Biochemist: What is the target, and where does the binder sit?

Structural biologist: It is a YHS domain-containing (seleno)protein from Aestuariivivens sediminis, possibly just one domain of it. The binder, a nanobody, lays its CDR3 loop across a strand and a neighboring helical stretch. Nothing here has been made or tested, so structures and binding effects alike are predictions.

Biochemist: These are the sequences, each numbered consecutively rather than by an antibody scheme.

Target: MKLVNFLFVLLSIPALCQTLDYNSKKGLAVEGYDVVSYFNNEPKKGLKKFAIHVDNITYLFSSKENLISFRDNPEKYMPQYGGYCAYAVALKGKKVSIDPKTYKIIHDKLYLFYKGWGANTLDLWNEENEEIVLNKGDKNWHIIQFKK

Starting nanobody: EVQLQASGGGLVQAGGSLRLSCAASGRTSGIRYMAWFRQAPGKEREFVTAISWIDGSTSYTDSVKGRFTISRDNAKNTVYLEMNSLKPEDTAVYYCATTNPSPRIVGPNPLVYNYWGQGTQVTVSS

The predicted pose of the binder on its target:
């Protein structure tokens, strides 16, 4: 207990700033797709004039309304697992890039998937028991969620 | 919630200097960024500068780089804007702003910010 308490005090100092890892390409989340628009089943590219920065990652929105929705509830709209491929996180414990058009809304949350080289990981995900792979993904993401 | 109080505006001749203050009160523990915006008559509110509460990193709009300096005093929950080499074009009402304490959100669009101080007038005569 004494050693744990001493370490806890040290861990509360800003020098331990653990930075959450977000998948980005050229500084853009989801290659500039509006993360709110996925919840209308119509993913759209965002506009530079409607930008929000979260931890040096830029989110672009296709409308003023979507920007405000994200501003007011970012955890609702931010892709799960840092915006990395949900299949790779759940089944491999690894961070893999995604195709912005390959997605699924599960329990009102956005999941993104890799598609390429003859593979569609959303199809592979759908072959699994969804609640089991979600639990695996949640556990694995808790382990890998920070930048080194 | 969070209340912001901006002060320090006034009338100054071109080439002069002013220091603005923005004091935060209320639920301040979640503040991640503080920003300054300005609005000239008949124009849209525009981004001036922002500072991170965590690491002190700053960003500036191009027209003020090298002339304006944002700084913070976390103990007083206050940010300062040192404005040097003032020009008539800097004449505006200056507003400070922050986002909801929980999210780590910043950006140049005024719609990003939930909490706004009352403005302080800066007038630069030629």
């Amino acid at each position: 207990m004494k050693l744990v308490n001493f370490l806890f005090v040290l861990l509360s100092i800003p020098a331990l700033c653990q930075t959450l890892d977000y998948n980005s390409k050229k500084g853009l989340a989801v290659e500039g797709y509006d993360v709110v628009s996925y919840f209308n089943n119509e993913p759209k590219k965002g506009l530079k004039k409607f930008a929000i920065h979260v931890d040096n990652i830029t989110y672009l929105f296709s409308s003023k309304e979507n920007l405000i929705s994200f501003r007011d509830n970012p955890e609702k709209y931010m892709p799960q697992y840092g915006g990395y491929c949900a299949y790779a996180v759940a089944l491999k414990g690894k961070k893999v890039s995604i195709d912005p058009k390959t997605y699924k809304i599960i329990h009102d949350k956005l999941y993104l998937f890799y598609k390429g080289w003859g593979a569609n990981t959303l199809d592979l995900w759908n072959e699994e028991n969804e609640e089991i792979v979600l639990n695996k993904g949640d556990k694995n993401w808790h382990i890998i969620q920070f930048k080194k | 919630e969070v209340q912001l109080q901006a002060s320090g505006g006034g009338l100054v001749q071109a080439g002069g200097s002013l220091r603005l203050s923005c004091a935060a009160s209320g639920r301040t523990s979640g503040i991640r960024y503080m920003a300054w915006f300005r609005q000239a008559p008949g124009k849209e509110r525009e981004f001036v500068t922002a500072i991170s509460w965590i690491d002190g990193s700053t960003s500036y709009t191009d027209s003020v780089k090298g002339r304006f300096t944002i700084s913070r005093d976390n103990a007083k929950n206050t940010v300062y804007l040192e404005m040097n080499s003032l020009k008539p074009e800097d004449t505006a009402v200056y507003y400070c702003a922050t986002t909801n304490p929980s999210p780590r959100i910043v950006g140049p669009n005024p719609l990003v910010y939930n909490y706004w101080g009352q403005g302080t007038q800066v007038t630069v005569s030629s």

The first variant is N100D, in CDR3, where Asn100 only grazes the target's Asp72. What happens?

Structural biologist: The edit is predicted to be neutral and is not kept. Asp100 finds no lasting partner. The pose shifts, and contacts gained with the target's Leu67 and Ile52 may offset the loss of the binder's Asn114 packing on Arg71.

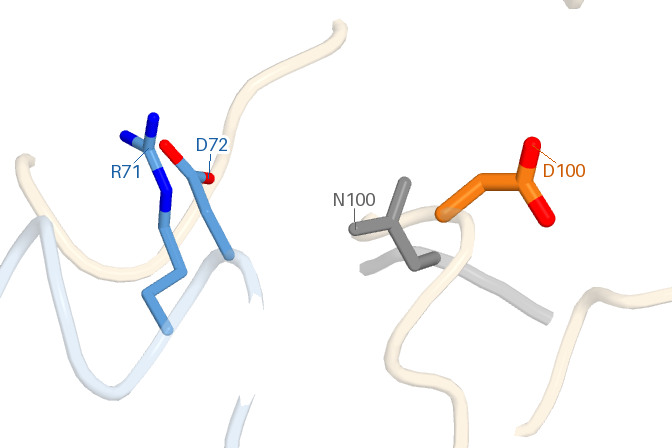
N100D near the target's Arg71 and Asp72, with the old side chain gray, the new one orange and target residues blue. Throughout, dashed lines are the polar contacts of just the one model drawn; the text follows the consensus of the predictions, so the two can differ.

Biochemist: What about I105F? The binder's Ile105 rests against the target's Ile52, Arg71 and Pro74.

Structural biologist: Predicted affinity rises, making this the best design so far. In a shifted pose, Phe105 keeps those partners and also reaches Val54 and Phe70. The larger ring probably fills this mostly nonpolar patch between strand and helix more completely.

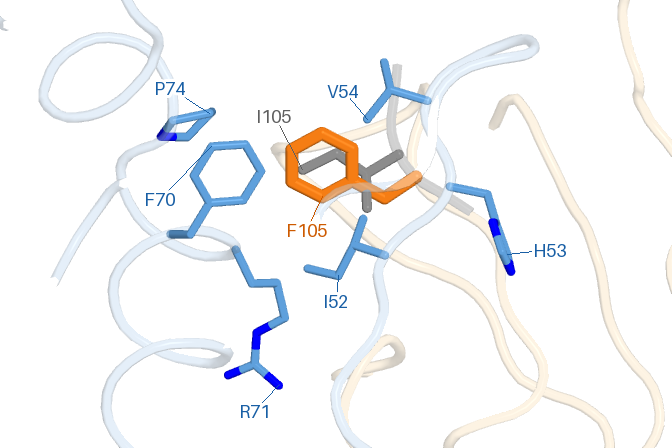
I105F among the target's Ile52, Val54, Phe70, Arg71 and Pro74.

Biochemist: Now F105T with G107Y, changing that ring and a glycine that brushes the target's His53.

Structural biologist: The pair brings a large predicted loss and is dropped. No reliable binding arrangement emerges. Threonine may be too small for the patch, or tyrosine too bulky for the loop, but the effects cannot be separated.

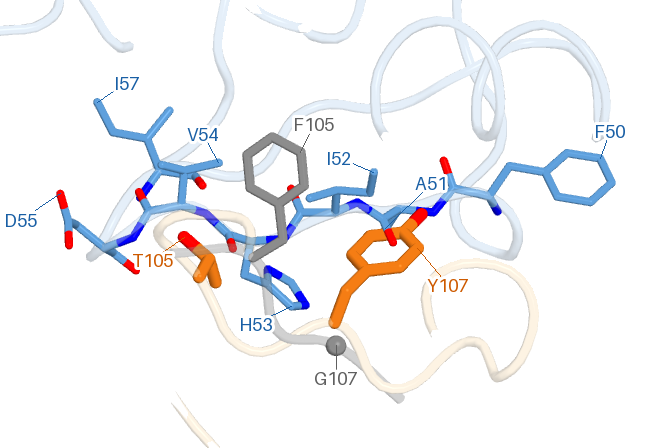
F105T and G107Y laid onto the earlier pose, by the target's Phe50 to Asp55.

Biochemist: And F105Y, adding a hydroxyl to the ring that lies against the target's Val54 and Phe70?

Structural biologist: That is expected to be a much weaker binder, with no dependable pose, so Phe105 stays. Burying a hydroxyl without a hydrogen-bond partner is costly, and the patch may offer neither a partner nor room.

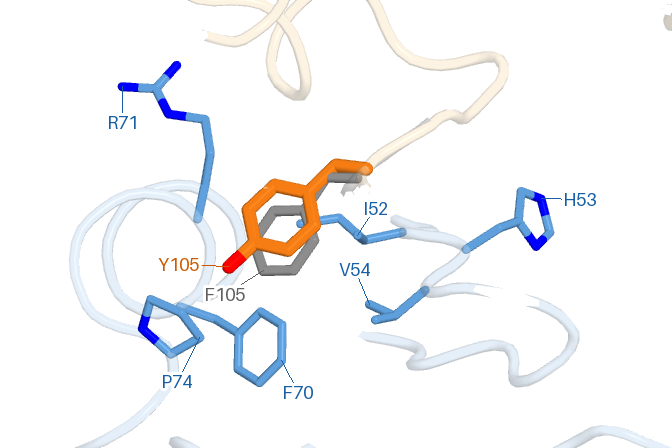
F105Y with the target's Ile52, Val54, Phe70, Arg71 and Pro74.

Biochemist: Take S102G with V106S. Ser102 hydrogen-bonds to the backbone of the target's Arg71, while Val106 leans on His53 and bonds to it backbone to backbone.

Structural biologist: Predicted affinity falls, and neither edit is kept. Gly102 has no stable contact. Ser106 retains the backbone bond but not the packing, while the binder's Arg104 gains packing and a backbone bond with Asp55. Either lost contact could be responsible.

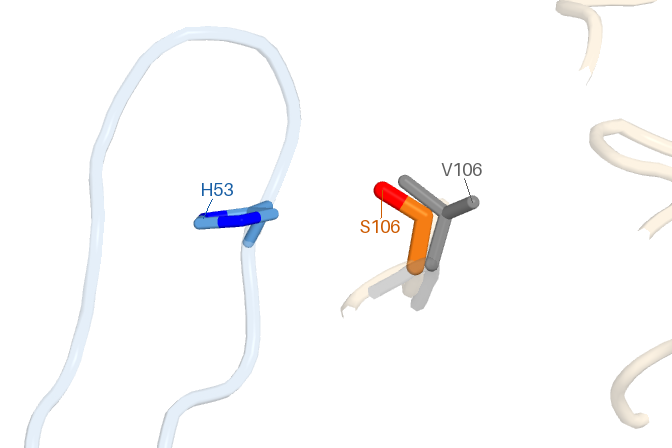
V106S beside the target's His53.

Biochemist: How does L111M fare? Leu111 sits against the target's Lys64, and its backbone hydrogen-bonds to Arg71.

Structural biologist: It is predicted to be strongly deleterious, so leucine remains. The placement of the nanobody becomes uncertain. Methionine is also hydrophobic, but it is unbranched and more flexible, so leucine's shape may be what seats this part of the loop.

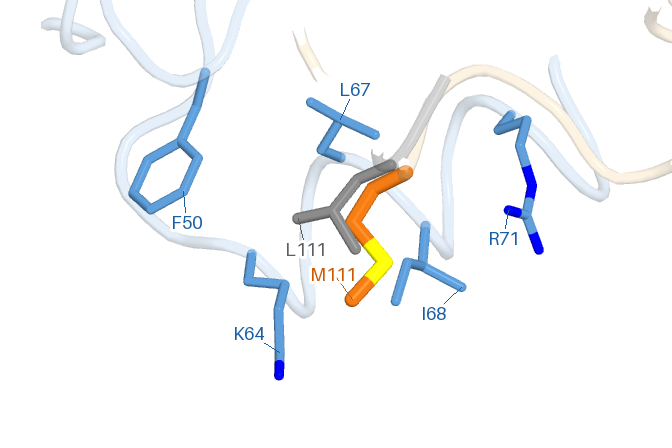
L111M near the target's Lys64, Leu67, Ile68 and Arg71.

Biochemist: Suppose F105E replaces the ring in the patch around the target's Ile52 and Phe70.

Structural biologist: Predicted affinity falls sharply, no convincing pose remains, and the edit is discarded. A carboxylate is expensive to strip of water, and Arg71 nearby apparently cannot compensate in such nonpolar surroundings.

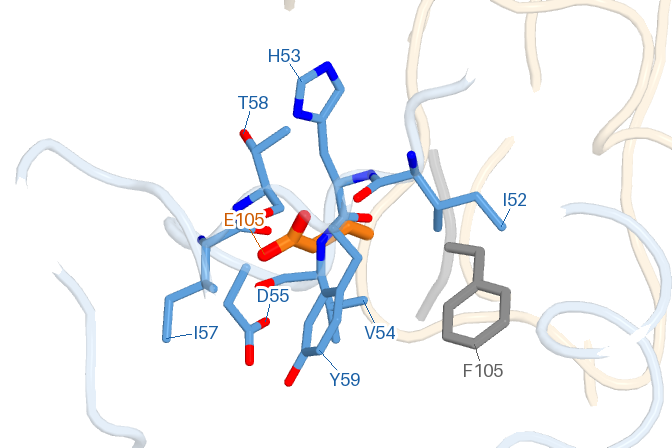
F105E laid onto the earlier pose, near the target's Ile52, Val54, Ile57 and Tyr59.

Biochemist: What of N109S? The binder's Asn109 makes a hydrogen bond to the backbone of the target's Lys49.

Structural biologist: The result is a large predicted loss, so Asn109 stays. The complex is not modelled with confidence. Serine is polar too, but probably too short to make the amide's bond.

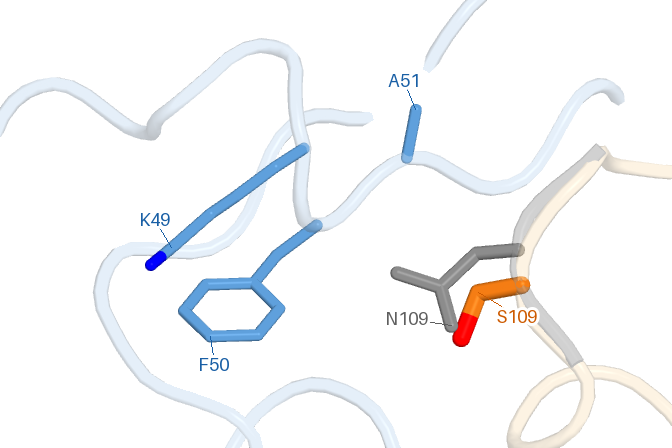
N109S by the target's Lys49, Phe50 and Ala51.

Biochemist: And S102G alone, at the serine bonded to the backbone of the target's Arg71?

Structural biologist: This is expected to be a weaker binder and is set aside. Gly102 again makes no persistent contact. Losing the hydroxyl, and perhaps loosening the loop, could explain the earlier paired result without any harm from V106S.

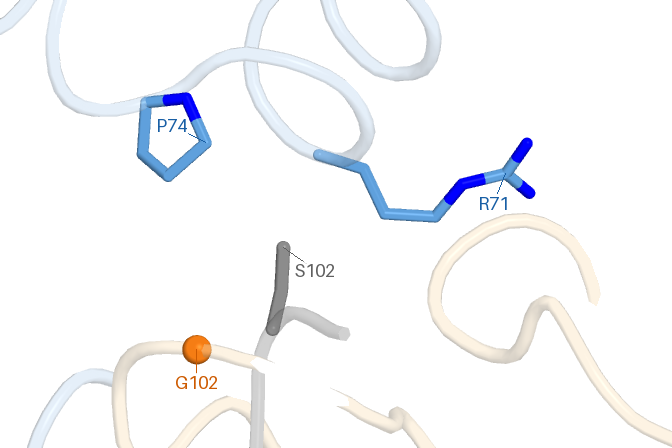
S102G near the target's Arg71 and Pro74.

Biochemist: Next is P108Q with N114W. Pro108 just brushes the target's His53, and Asn114 now only skims Arg71.

Structural biologist: Together they are predicted to be highly deleterious and are not adopted. There is no trustworthy pose to inspect. Removing proline may relax the loop, or tryptophan may crowd the helix; neither edit is isolated.

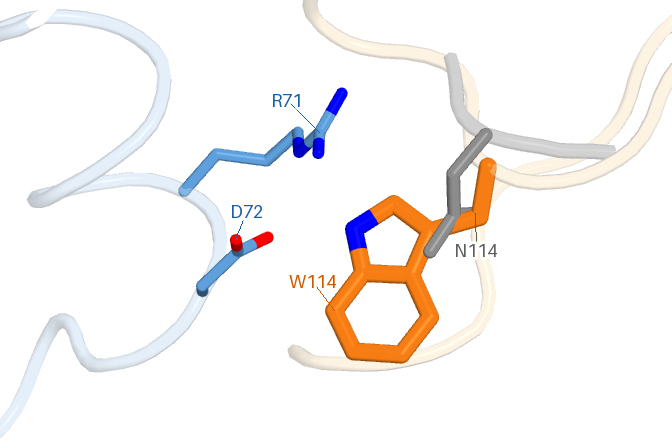
N114W beside the target's Arg71 and Asp72.

Biochemist: What about F105W with N114I, changing the ring in the nonpolar patch and that same asparagine near the target's Arg71?

Structural biologist: Predicted affinity drops steeply, leaving the best design so far unchanged. The binding geometry is unresolved. Tryptophan could overfill the patch, though losing the amide at 114 might matter as well.

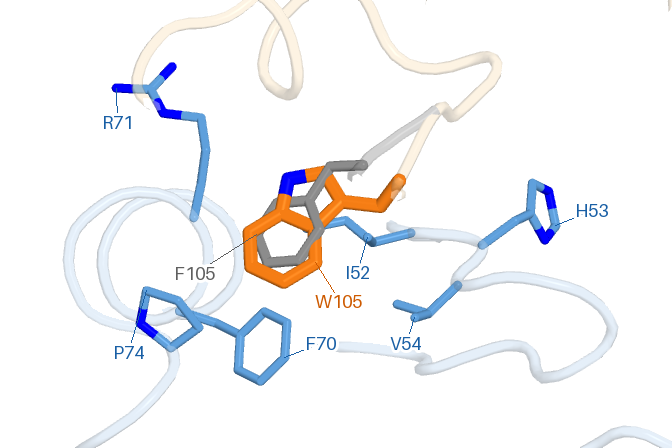
F105W among the target's Ile52, Val54, Phe70, Arg71 and Pro74.

Biochemist: Then comes P103Y with V106S. Pro103 has no regular partner in this pose, and Val106 has its packing and backbone bond with the target's His53.

Structural biologist: This gives a large predicted gain and becomes the best design so far. Tyr103 lies against the target's Pro74 and Glu75 and hydrogen-bonds to Glu75. Ser106 keeps the backbone bond, and the binder's Arg104 again gains packing and a backbone bond with Asp55. Tyrosine's new contacts are a plausible cause, but the credit belongs to the pair.

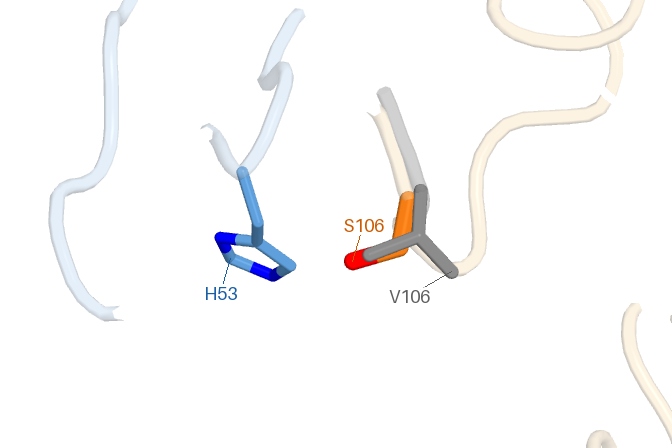
V106S next to the target's His53.

Biochemist: How about Y113F, where the binder's Tyr113 makes only glancing contact with the target's Arg71?

Structural biologist: It is predicted to be deleterious, so tyrosine stays. Phe113 touches Arg71 just as lightly, but the backbone bond between the binder's Arg104 and Asp55 disappears. The local contacts do not explain this; the hydroxyl may help support the loop.

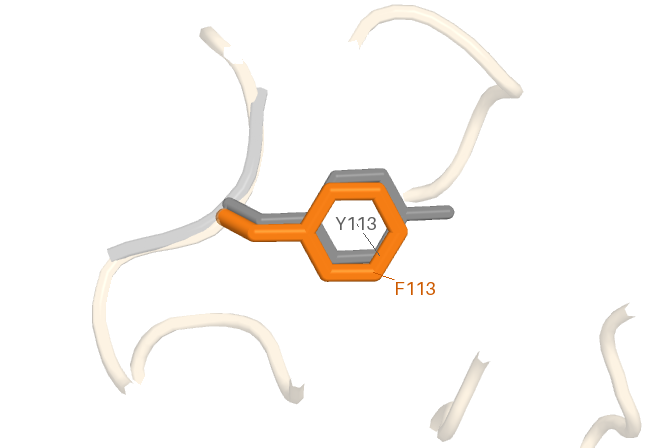
Y113F, with no target residue close enough to draw.

Biochemist: And Y103F? Tyr103 rests on the target's Pro74 and Glu75, with a hydrogen bond to the latter.

Structural biologist: Predicted affinity falls, and Tyr103 is retained. Phe103 still meets Pro74 but loses Glu75, and the binder's Arg104 loses its backbone bond with Asp55. This isolates the hydroxyl, which seems useful here because it has a partner.

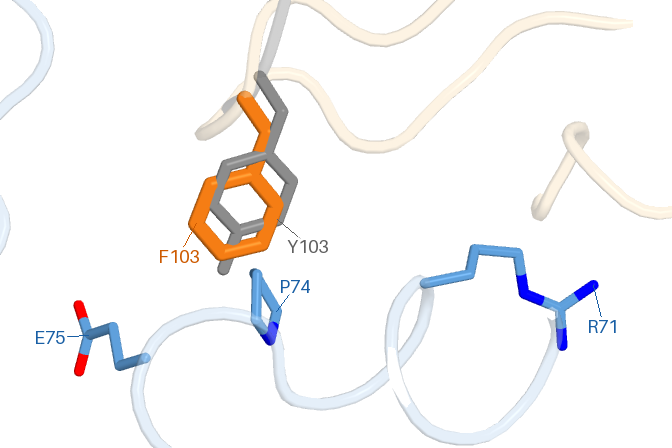
Y103F with the target's Arg71, Pro74 and Glu75.

Biochemist: Consider G107K with Y113R. The old residues lightly touch the target's His53 and Arg71, respectively.

Structural biologist: The variant is expected to be a far weaker binder, lacks a credible pose and is dropped. Added positive charge may suit this lysine- and arginine-bearing surface poorly, or the loop may need its glycine. Either edit could be at fault.

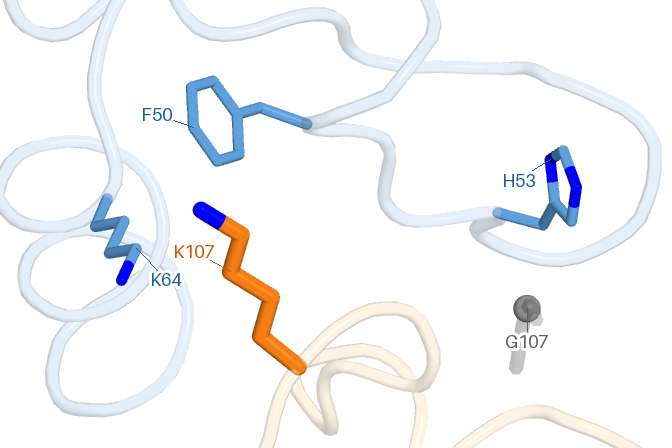
G107K laid onto the earlier pose, near the target's Phe50, His53 and Lys64.

Biochemist: What does R32F do? Arg32 is in CDR1 and has no consistent contact with the target.

Structural biologist: It is predicted to be beneficial and gives the best design so far. Phe32 makes no consistent contact either, so the interface does not explain the gain. An indirect effect on CDR3 is only a guess.

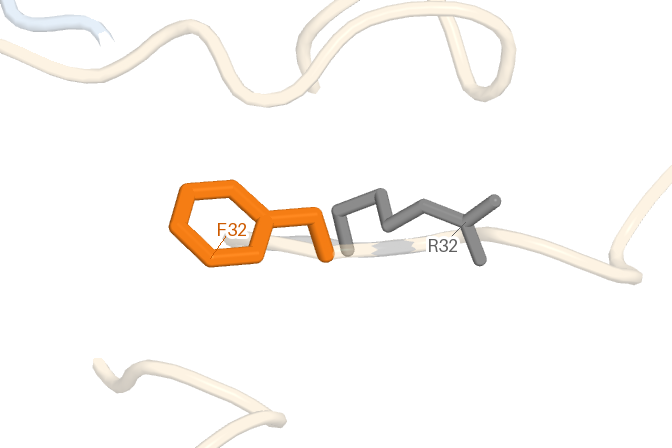
R32F, with no target residue near enough to show.

Biochemist: And L111K? Leu111 now nestles against the target's Lys64 and Ile68, keeping its backbone bond to Arg71.

Structural biologist: A large predicted loss follows, with no well-defined pose, and the edit is rejected. Like methionine, lysine lacks leucine's branched shape, and it would also put a positive charge near Lys64 and Arg71.

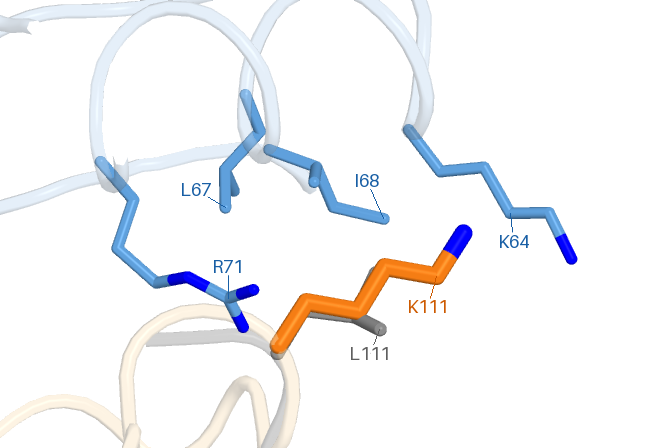
L111K laid onto the earlier pose, by the target's Lys64, Leu67, Ile68 and Arg71.

Biochemist: What about N109L with L111M, changing the asparagine bonded to the target's Lys49 and the leucine against Lys64 and Ile68?

Structural biologist: Predicted affinity falls a long way, so neither is carried forward. Leu109 loses the hydrogen bond and only skims the target's Lys49, Phe50, Ala51 and Leu67. Met111 keeps Lys64 and the Arg71 bond but trades Ile68 for Leu67. Both changes could contribute, given the earlier single edits at these positions.

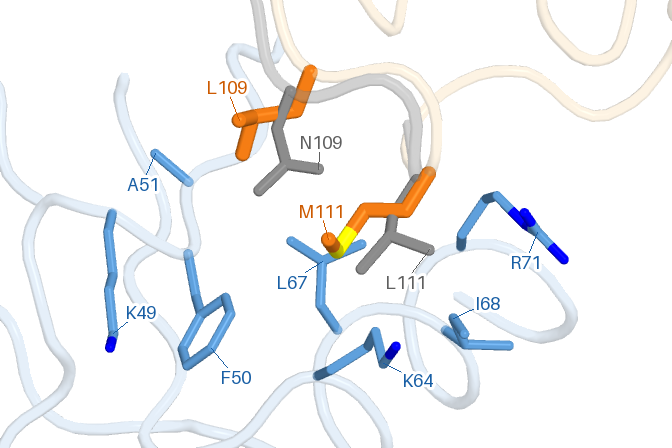
N109L and L111M with the target's Lys49 to Ala51, Lys64, Leu67, Ile68 and Arg71.

Biochemist: Which design is best overall?

Structural biologist: It carries R32F, P103Y, I105F and V106S. It is expected to be a much stronger binder than the starting nanobody, and its interface is modelled with confidence.

Final nanobody: EVQLQASGGGLVQAGGSLRLSCAASGRTSGIFYMAWFRQAPGKEREFVTAISWIDGSTSYTDSVKGRFTISRDNAKNTVYLEMNSLKPEDTAVYYCATTNPSYRFSGPNPLVYNYWGQGTQVTVSS

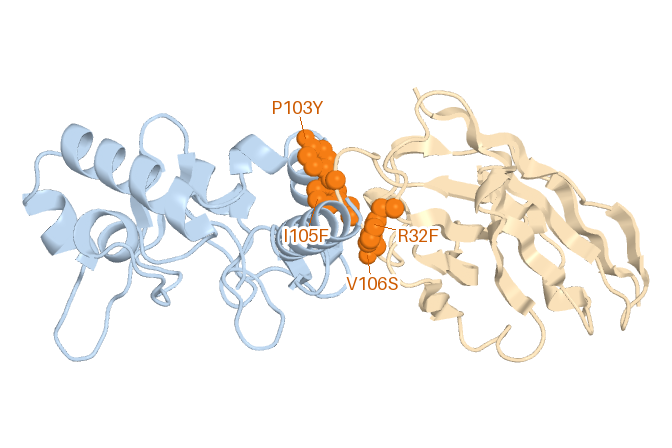
The whole final complex, with the target pale blue, the binder pale orange and side chains that differ from the start as orange spheres.

Biochemist: So what does this target want from a binder?

Structural biologist: The predictions favor a CDR3 that combines close nonpolar fit with well-placed hydrogen bonds. Phe105 fills the patch formed by the target's Ile52, Val54, Phe70, Arg71 and Pro74, and branched Leu111 fits against Lys64 and Ile68. Tyr103 offers a ring to Pro74 and a hydroxyl to Glu75, while Asn109 reaches the backbone of Lys49.

Around these, the binder's Arg104 forms a salt bridge with Asp55, Val112 packs against Ile52, and Asn114 meets Arg71 and bonds to Asp72. Position 106 bonds to His53 through its backbone, with either valine or serine. Ser102, Tyr113 and Phe32 are also favored, the last two for unclear reasons.

The predictions argue against a hydroxyl or negative charge at 105, methionine or lysine at 111, and shortening the amide side chain at 109. Replacing Gly107 or Pro108 also looks risky, although those edits only appear in pairs.